# Antibody substitutions against a Marinomonas phage tail assembly protein

The target is a phage tail assembly protein from Marinomonas, or possibly one domain of it. The site considered here spans helices, strands and loops, and mixes charged, polar and hydrophobic side chains.

Target sequence: MSKELLKEKEVALSDGRIVKVRKPKLRDIRIHFSEPNLEERQIAIVGTLAQMTVDELDALDYDDFILLKDTAESFLSSTGAVA

Starting antibody Fv: VH: EVKLEESGGGLVQPGGSLKLSCAASGFTFSDYGMSWVRQTPDKRLELVAATYGGSSTTYYPDSVKGRFTISRDRAKNTLYLQMSSLKSEDTAMYYCTRAEGQNPNVFEYWGQGTLVTVSA VL: DIVMTQSQKFMSTSVGDRVTVTCKASQNIYLFLAWYQQKPGQSPKGLIYSASLRFSGVPDRFIGSGSGTDFTLTISNVQSGDLAEYFCQQHYTWPLTFGAGTKLELK

This is the structural model for those sequences.
């Protein structure tokens, strides 16, 4: 398998949608550091990576939002090694 | 090749109705968000209707809510805009657009447009 | 509604130059910014989304940058075919809104 297959992951939401979540670059995360509200920061990061508006994210079942968030975090499984 | 071809524009009197069509090809029609975006004579762009890929969820701005209806015919790969209670400010070039993915929040491909003129 | 401001209506440039088009949002929109190109007599086409990601087939001389409220589209090595109007659009929240456009002209 090539490295390119890890640049995005597909997520099946409970309503049948297939959402692509792209691998984050540092910029996708770092620009949100000025947002002190953790939930708002997480929403903006997930929206950036999944190409969803904040209105669309707010309308998700919470389990679906968590699935998107966990998918985004799965690209960062080795981030503790970089501390 | 992604192709979007609008039709159904024309001259209509205030209060009238018109149905626009957009024939789509070159992609899996139901997988993509699609929208109607209009360009008024002063070149300003405005989204007037959007529909999601993979669902029947729609969005309308307040300026057209209750007057415009977006729909898909998946068998014909055709997007529609039903317009009613037309006003002079609805005069514009109407573009059919396809998003980058299932959510209709960016407009990657645009058709050639169809002109709607609302004049007494 | 989020107001998108393109303060320059017209910009002049020469073939081979580097030109920067600006766009300002009335509130923080993070990276949720797209750019479109409309050549004279043609429909718009997508250039950039998420502030810096190029749509498929867009040449790499089109460079999107910025975050928060201040965004730029930089066109390096301007070509005669780049004579067009450029619009920004926020995709952060509904209603999705556009800037009024910046028209790029050759000297």
């Amino acid at each position: 398998m090539s490295k390119e297959l890890l640049k995005e992951k597909e997520v099946a939401l409970s309503d049948g949608r297939i959402v692509k979540v792209r691998k984050p670059k540092l910029r996708d995360i770092r620009i949100h550091f000025s947002e002190p509200n953790l939930e708002e920061r997480q929403i903006a990061i997930v929206g950036t990576l999944a190409q969803m508006t904040v209105d669309e994210l707010d309308a998700l079942d919470y389990d679906d939002f968590i699935l998107l968030k966990d998918t985004a975090e799965s690209f960062l499984s080795s981030t503790g090694a970089v501390a | 090749e992604v192709k979007l071809e609008e039709s159904g524009g024309g001259l209509v009197q205030p209060g009238g109705s018109l149905k626009l069509s957009c024939a789509a090809s070159g992609f899996t029609f139901s997988d993509y968000g699609m929208s109607w975006v209009r360009q008024t004579p002063d070149k300003r762009l405005e989204l007037v209707a959007a529909t999601y890929g993979g669902s029947s969820t729609t969005y309308y701005p307040d300026s057209v809510k209750g007057r415009f209806t977006i729909s898909r015919d998946r068998a014909k790969n055709t997007l529609y805009l039903q317009m009613s209670s037309l006003k002079s400010e609805d005069t514009a070039m109407y573009y059919c657009t396809r998003a980058e993915g299932q959510n209709p929040n960016v407009f990657e491909y645009w058709g050639q447009g169809t002109l709607v003129t609302v004049s007494a | 509604d989020i107001v998108m401001t393109q303060s320059q209506k017209f910009m002049s440039t020469s073939v081979g130059d580097r030109v920067t088009v600006t766009c300002k949002a009335s509130q923080n929109i993070y990276l949720f910014l797209a750019w479109y190109q409309q050549k004279p007599g043609q429909s718009p086409k997508g250039l950039i989304y998420s502030a810096s990601l190029r749509f498929s087939g867009v040449p790499d001389r089109f460079i999107g940058s910025g975050s928060g409220t201040d965004f730029t589209l930089t066109i390096s090595n301007v070509q005669s075919g780049d004579l067009a109007e450029y619009f920004c659009q926020q995709h952060y929240t509904w209603p999705l809104t556009f800037g009024a456009g910046t028209k790029l002209e050759l000297k």

Numbering runs sequentially along each chain rather than following an antibody scheme. All structures and binding effects are computed, not measured, and may be mistaken. Each variant is built on and compared with the baseline, meaning the best design so far.

## 1. Light-chain L31Y

Under light-chain L31Y, the predicted affinity moves downward. The substitution replaces a branched aliphatic side chain in CDR-L1 with a larger aromatic one. Neither the starting design nor this variant has a reliable placement on the target, so contacts cannot explain the drop. Leucine stays.

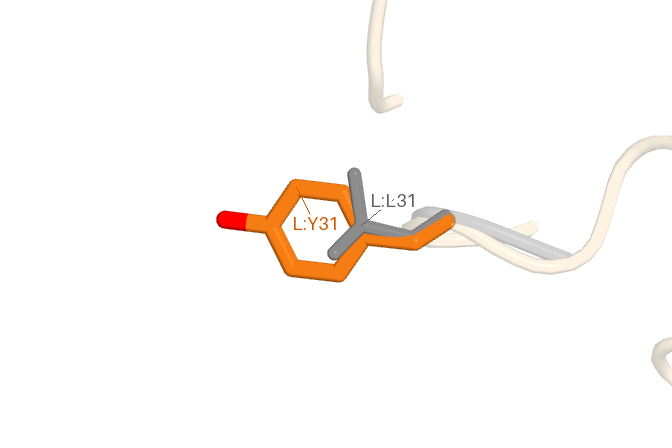
Light-chain L31Y, with the old binder laid onto the new pose, the old side chain gray and the new one orange; target residues, otherwise blue, are too distant to draw. Each close-up shows one of several predicted models, with close polar atoms joined by dashes; the text goes by what most predictions agree on, which may be fewer bonds.

## 2. Light-chain Y30H

For the light-chain Y30H variant, we'd expect binding to be weaker than the baseline's. Histidine keeps a ring at this CDR-L1 position, but a smaller and more polar one. Reduced packing surface may be the cost, although the binding geometry is uncertain both before and after. The substitution is dropped.

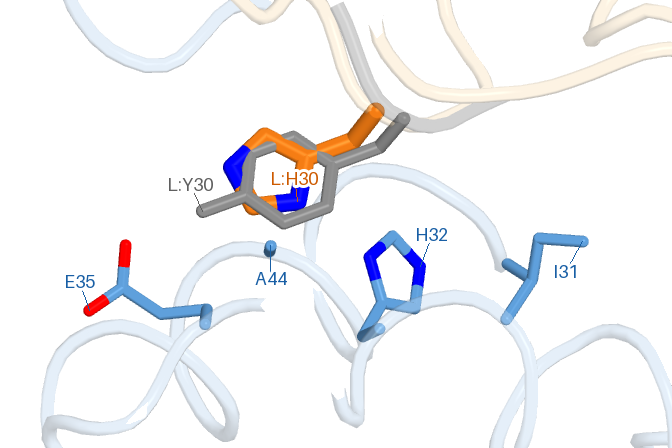
Light-chain Y30H with target I31, H32, E35 and A44.

## 3. Heavy-chain Y52R + light-chain W94R

Basically, heavy-chain Y52R + light-chain W94R leaves predicted binding about where it was. Unlike the baseline, this variant does settle into a defined pose. Heavy-chain R52 in CDR-H2 forms a salt bridge with target E56. Light-chain R94 in CDR-L3 lies against target D55 and E56, forms salt bridges with both, and makes a backbone hydrogen bond to D55.

Arginines complement this acidic patch, and the contacts do not explain why no gain follows. The starting design remains the baseline.

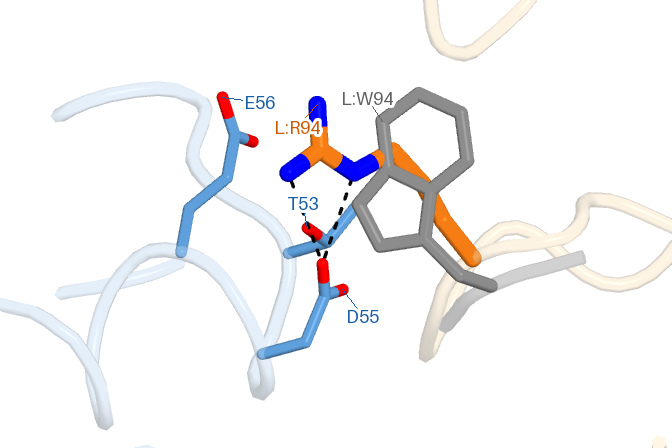
Light-chain W94R with target T53, D55 and E56.

## 4. Light-chain Y30V + T93V

The light-chain Y30V + T93V variant is predicted to associate with the target less readily than the baseline. CDR-L1 loses an aromatic ring, and CDR-L3 trades a hydroxyl for a methyl group. Either could matter, and there is no dependable structure to help separate them. Neither is kept.

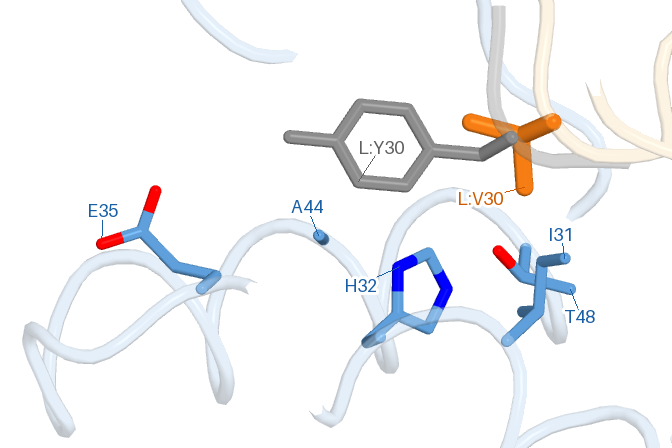
Light-chain Y30V with target I31, H32, E35, A44 and T48.

## 5. Light-chain Y30W

Within the light chain, Y30W does not appreciably alter the predicted affinity. The pose is still unresolved. Since tryptophan is tolerated at this CDR-L1 position while histidine sets the design back, a large, fairly hydrophobic ring may be what counts. With no gain, the baseline keeps tyrosine.

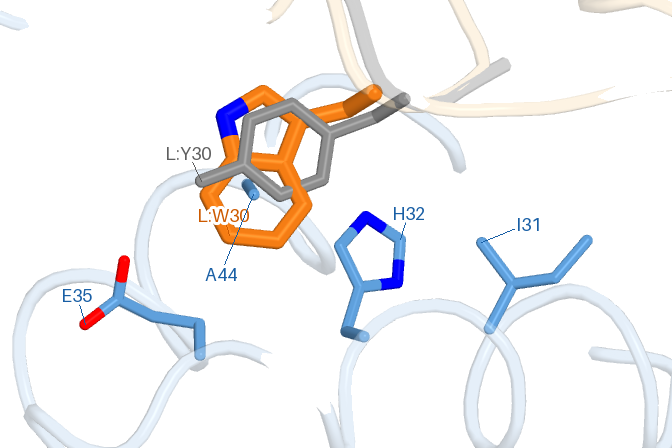
Light-chain Y30W with target I31, H32, E35 and A44.

## 6. Light-chain F32L + Y49D

Under light-chain F32L + Y49D, the computed affinity falls. Two aromatic rings disappear, one from CDR-L1 and one from the framework beside CDR-L2, where a negative charge takes its place. The modelled complex is too uncertain to assign the loss to either change, and both are discarded.

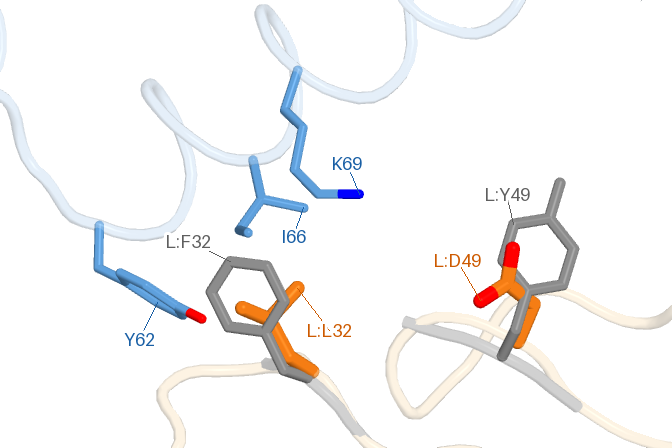
Light-chain F32L + Y49D, with the old binder laid onto the new pose, beside target Y62, I66 and K69.

## 7. Heavy-chain Y52F + light-chain L31I

For heavy-chain Y52F + light-chain L31I, we'd expect weaker binding than the baseline's. Both changes are conservative: CDR-H2 loses a hydroxyl, and a CDR-L1 side chain branches closer to the backbone. No trustworthy contacts are available to account for the result, and the baseline stands.

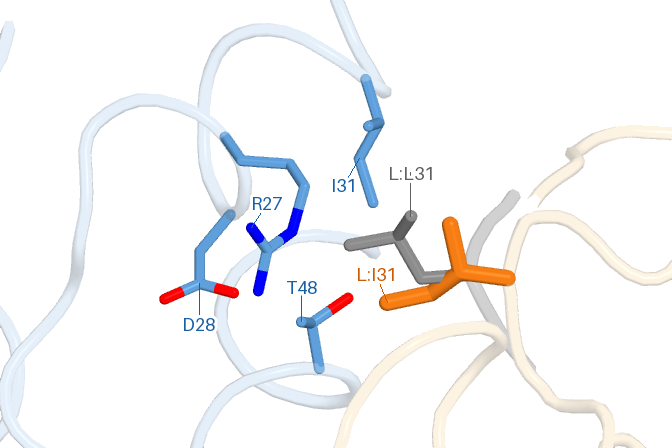
Light-chain L31I with target R27, D28, I31 and T48.

## 8. Heavy-chain Y52R

On its own, heavy-chain Y52R pushes predicted binding downward. This CDR-H2 arginine pairs with target E56 in variant 3, but here no credible pose emerges. The two variants differ only by light-chain W94R, which suggests that the second arginine offsets the cost of the first. Heavy-chain Y52 stays.

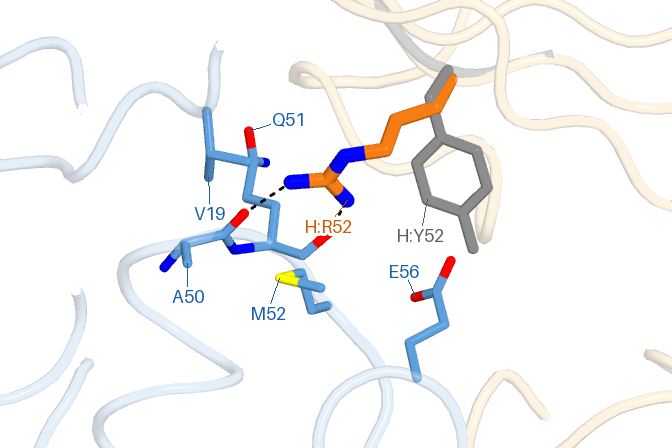
Heavy-chain Y52R, with the old binder laid onto the new pose, beside target V19, A50, Q51, M52 and E56.

## 9. Heavy-chain N103R + light-chain H91F

With heavy-chain N103R + light-chain H91F, the antibody is expected to associate less readily than the baseline. A compact amide in CDR-H3 becomes a long cation, and a CDR-L3 ring loses its ability to hydrogen-bond. The placement remains doubtful, leaving the cause open. Neither substitution carries forward.

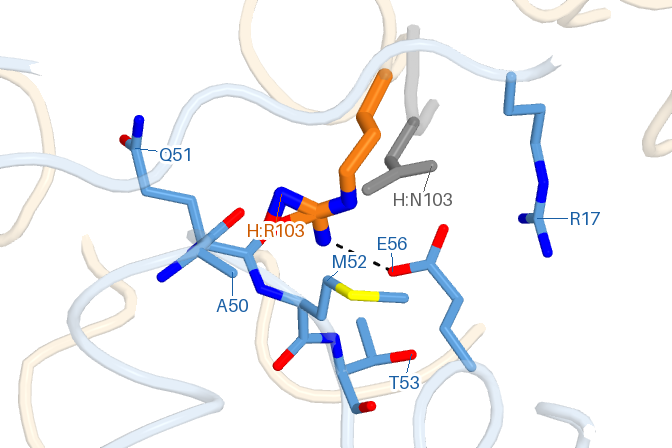
Heavy-chain N103R with target R17, A50, Q51, M52, T53 and E56.

## 10. Heavy-chain Q102P + light-chain Y92V

Within the binder, heavy-chain Q102P + light-chain Y92V decreases the predicted affinity. Proline restricts the CDR-H3 backbone and removes hydrogen-bond donors, while valine takes aromatic surface from CDR-L3. Without a settled pose, these are only possible reasons. The baseline is unchanged.

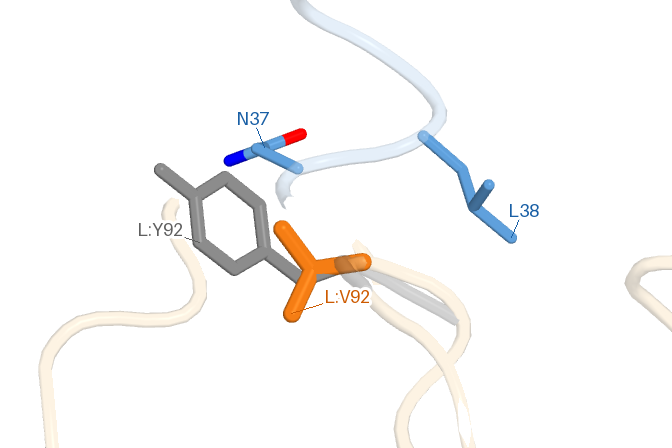
Light-chain Y92V, with the old binder laid onto the new pose, beside target N37 and L38.

## 11. Heavy-chain G53D + light-chain S52D

Under heavy-chain G53D + light-chain S52D, the predicted affinity moves sharply upward. The antibody now has a well-defined pose, which the baseline lacks. Light-chain D52 in CDR-L2 rests against target R27 and forms a salt bridge with it. Heavy-chain D53 in CDR-H2 only grazes target R17.

Each new carboxylate sits near a target arginine, so charge complementarity plausibly helps orient the antibody. The light-chain contact is more substantial, but the paired change does not reveal each one's share. This variant becomes the baseline.

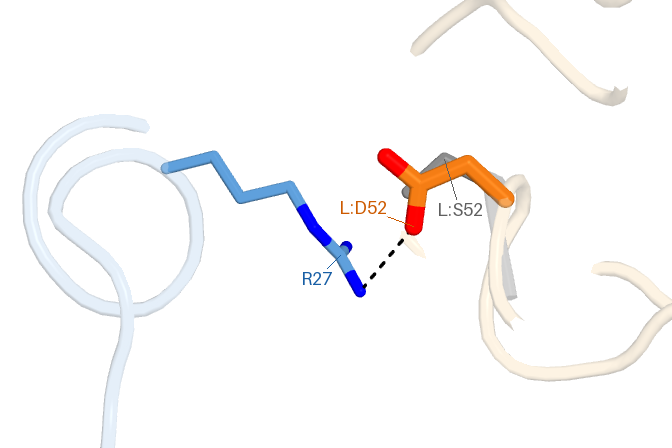
Light-chain S52D with target R27.

## 12. Heavy-chain N103P + light-chain D52S

For heavy-chain N103P + light-chain D52S, we'd expect binding to be weaker than the new baseline's. Heavy-chain N103 in CDR-H3 hydrogen-bonds to the backbone of target A50 and Q51. Proline cannot donate such bonds and lies against target E56 instead. Restoring serine at light-chain position 52 reduces the salt bridge with target R27 to a hydrogen bond.

The antibody also shifts: heavy-chain Q102 loses its packing against target R17 and I18, and heavy-chain N105 loses its hydrogen bond to target E56. Weakening two polar anchors together may explain the decline. Both substitutions are rejected.

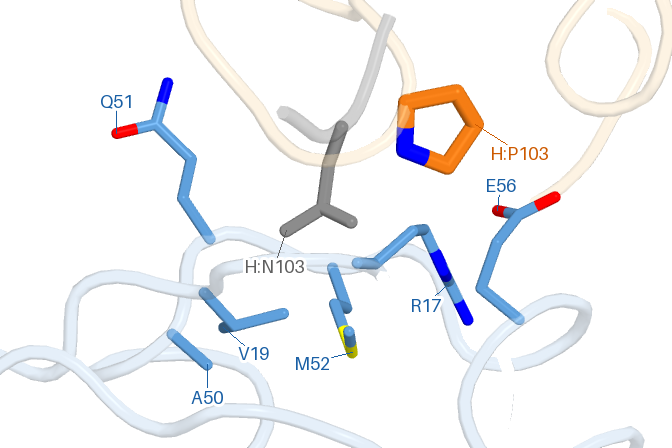
Heavy-chain N103P with target R17, V19, A50, Q51, M52 and E56.

## 13. Heavy-chain Q102Y + P104R + light-chain F32H

Basically, heavy-chain Q102Y + P104R + light-chain F32H pushes predicted binding far upward. In CDR-H3, heavy-chain P104 hardly reaches target E56, whereas arginine forms a salt bridge with it. Heavy-chain Q102 contacts target R17 and I18 and hydrogen-bonds to the I18 backbone; of these contacts, tyrosine keeps the packing against I18. In CDR-L1, light-chain F32 sits against target G47 and T48, while histidine only brushes those two and target M52.

The new salt bridge is an attractive explanation, and tyrosine's broad ring may suit the target strand, but none of the substitutions is tested alone. All three enter the baseline.

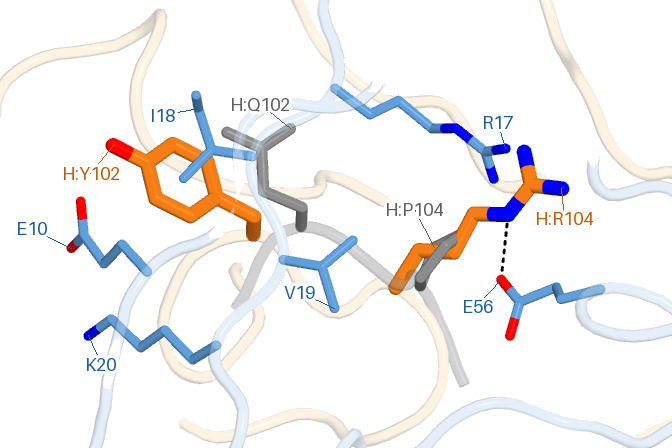
Heavy-chain Q102Y + P104R with target E10, R17, I18, V19, K20 and E56.

## 14. Light-chain T93S

Within the light chain, T93S increases the predicted affinity. Threonine at this CDR-L3 position hydrogen-bonds to target D55, while serine makes only glancing contact with target T53, V54 and D55. Losing a bond does not explain a gain, though removing the methyl group might let the neighboring backbone sit more comfortably. Serine joins the baseline.

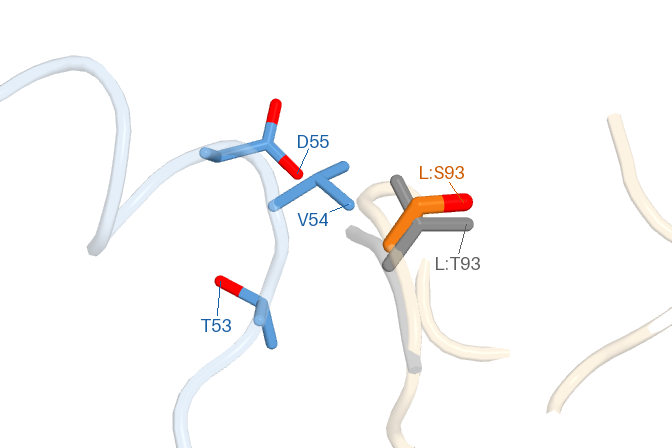
Light-chain T93S with target T53, V54 and D55.

## 15. Light-chain Y30I + L96V

The light-chain Y30I + L96V variant is predicted to associate far less readily than the baseline. In CDR-L1, tyrosine covers target I31, H32 and A44, but isoleucine reaches only the first two. In CDR-L3, shortening leucine to valine removes a marginal contact with target T53.

The pose moves, bringing light-chain L53, S67 and W94 against target R22, I31 and T53, respectively. In exchange, several baseline contacts disappear: the hydrogen bond from heavy-chain Y102 to target E10, and the packing of heavy-chain R104 against target R17 and of light-chain L31 against target T48. The result fits a preference for a large ring at light-chain position 30, although L96V may contribute. Neither change is kept.

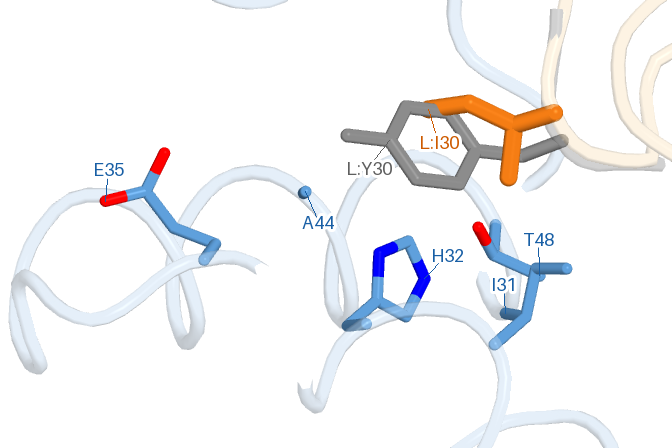
Light-chain Y30I with target I31, H32, E35, A44 and T48.

## 16. Light-chain H91G

Under light-chain H91G, the modelled affinity moves downward. Both histidine and glycine merely skim target T53, so the effect is probably indirect, perhaps through a more flexible CDR-L3 or poorer support for adjacent loops.

Elsewhere, heavy-chain Y102 loses its hydrogen bond and packing with target E10. Heavy-chain Y52 gains contact with target R17, heavy-chain N105 bonds to the backbone of target Q51, and light-chain S67 meets target I31. The like-charge approach of heavy-chain R104 to target R17 is also relieved. These apparent benefits seem not to compensate, and histidine stays.

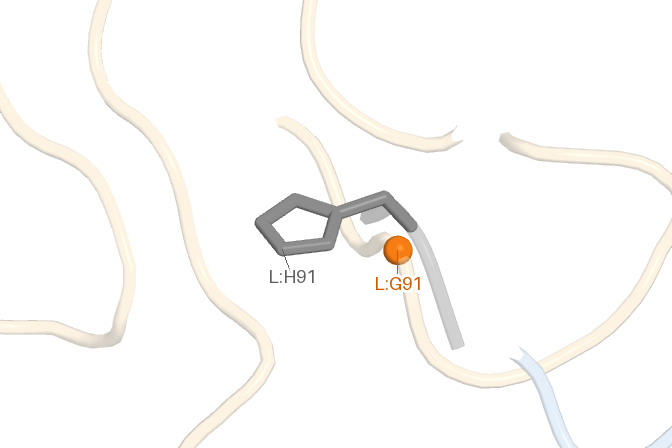
Light-chain H91G, with no target residue near enough to draw.

## The resulting design and what the target favors

Variant 14 is the best overall, with a confidently modelled interface and much stronger predicted binding than the start. It carries heavy-chain G53D + Q102Y + P104R and light-chain F32H + S52D + T93S.

Final sequence: VH: EVKLEESGGGLVQPGGSLKLSCAASGFTFSDYGMSWVRQTPDKRLELVAATYDGSSTTYYPDSVKGRFTISRDRAKNTLYLQMSSLKSEDTAMYYCTRAEGYNRNVFEYWGQGTLVTVSA VL: DIVMTQSQKFMSTSVGDRVTVTCKASQNIYLHLAWYQQKPGQSPKGLIYSADLRFSGVPDRFIGSGSGTDFTLTISNVQSGDLAEYFCQQHYSWPLTFGAGTKLELK

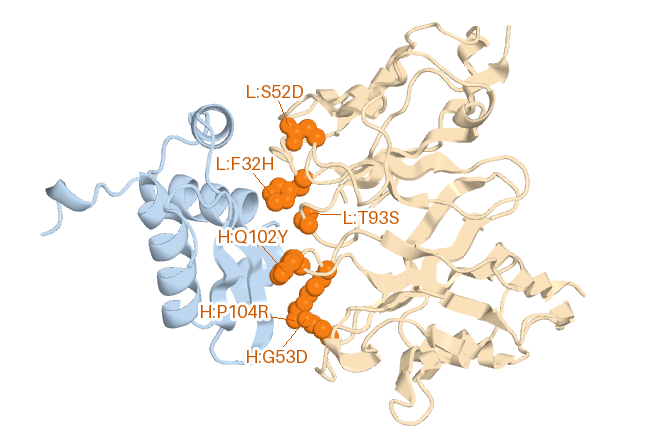
The whole final complex, with the target pale blue, the binder pale orange and side chains that differ from the start as orange spheres.

The predictions favor charges matched to their local partners: an aspartate at light-chain position 52 for target R27, and an arginine at heavy-chain position 104 for target E56, even though it also lies against the like-charged target R17. Each arrives with other substitutions, so its individual value is inferred.

In the rest of heavy-chain CDR-H3, the favored design combines an aromatic ring with small amides. Y102 spreads across target E10, I18, V19 and K20 and hydrogen-bonds to E10. Heavy-chain N103 bonds to target Q51, and heavy-chain N105 rests against target T53 while bonding to E56.

On the light chain, the models favor a large aromatic at position 30 against target I31, H32 and A44, and leucine at position 31 against target R27, I31 and T48. Light-chain Y49 and S50 hold target Q51 by packing and a hydrogen bond, respectively. Light-chain Y92 and W94 engage target V54 and D55 through packing and backbone hydrogen bonds, with serine preferred to threonine between them.

The predictions argue against light-chain H91G and, in the starting background, against light-chain Y30H, light-chain L31Y and heavy-chain Y52R alone. More tentatively, since the evidence comes from paired substitutions, they disfavor aliphatic residues at light-chain position 30, proline at heavy-chain positions 102 and 103, and loss of the light-chain aspartate facing target R27.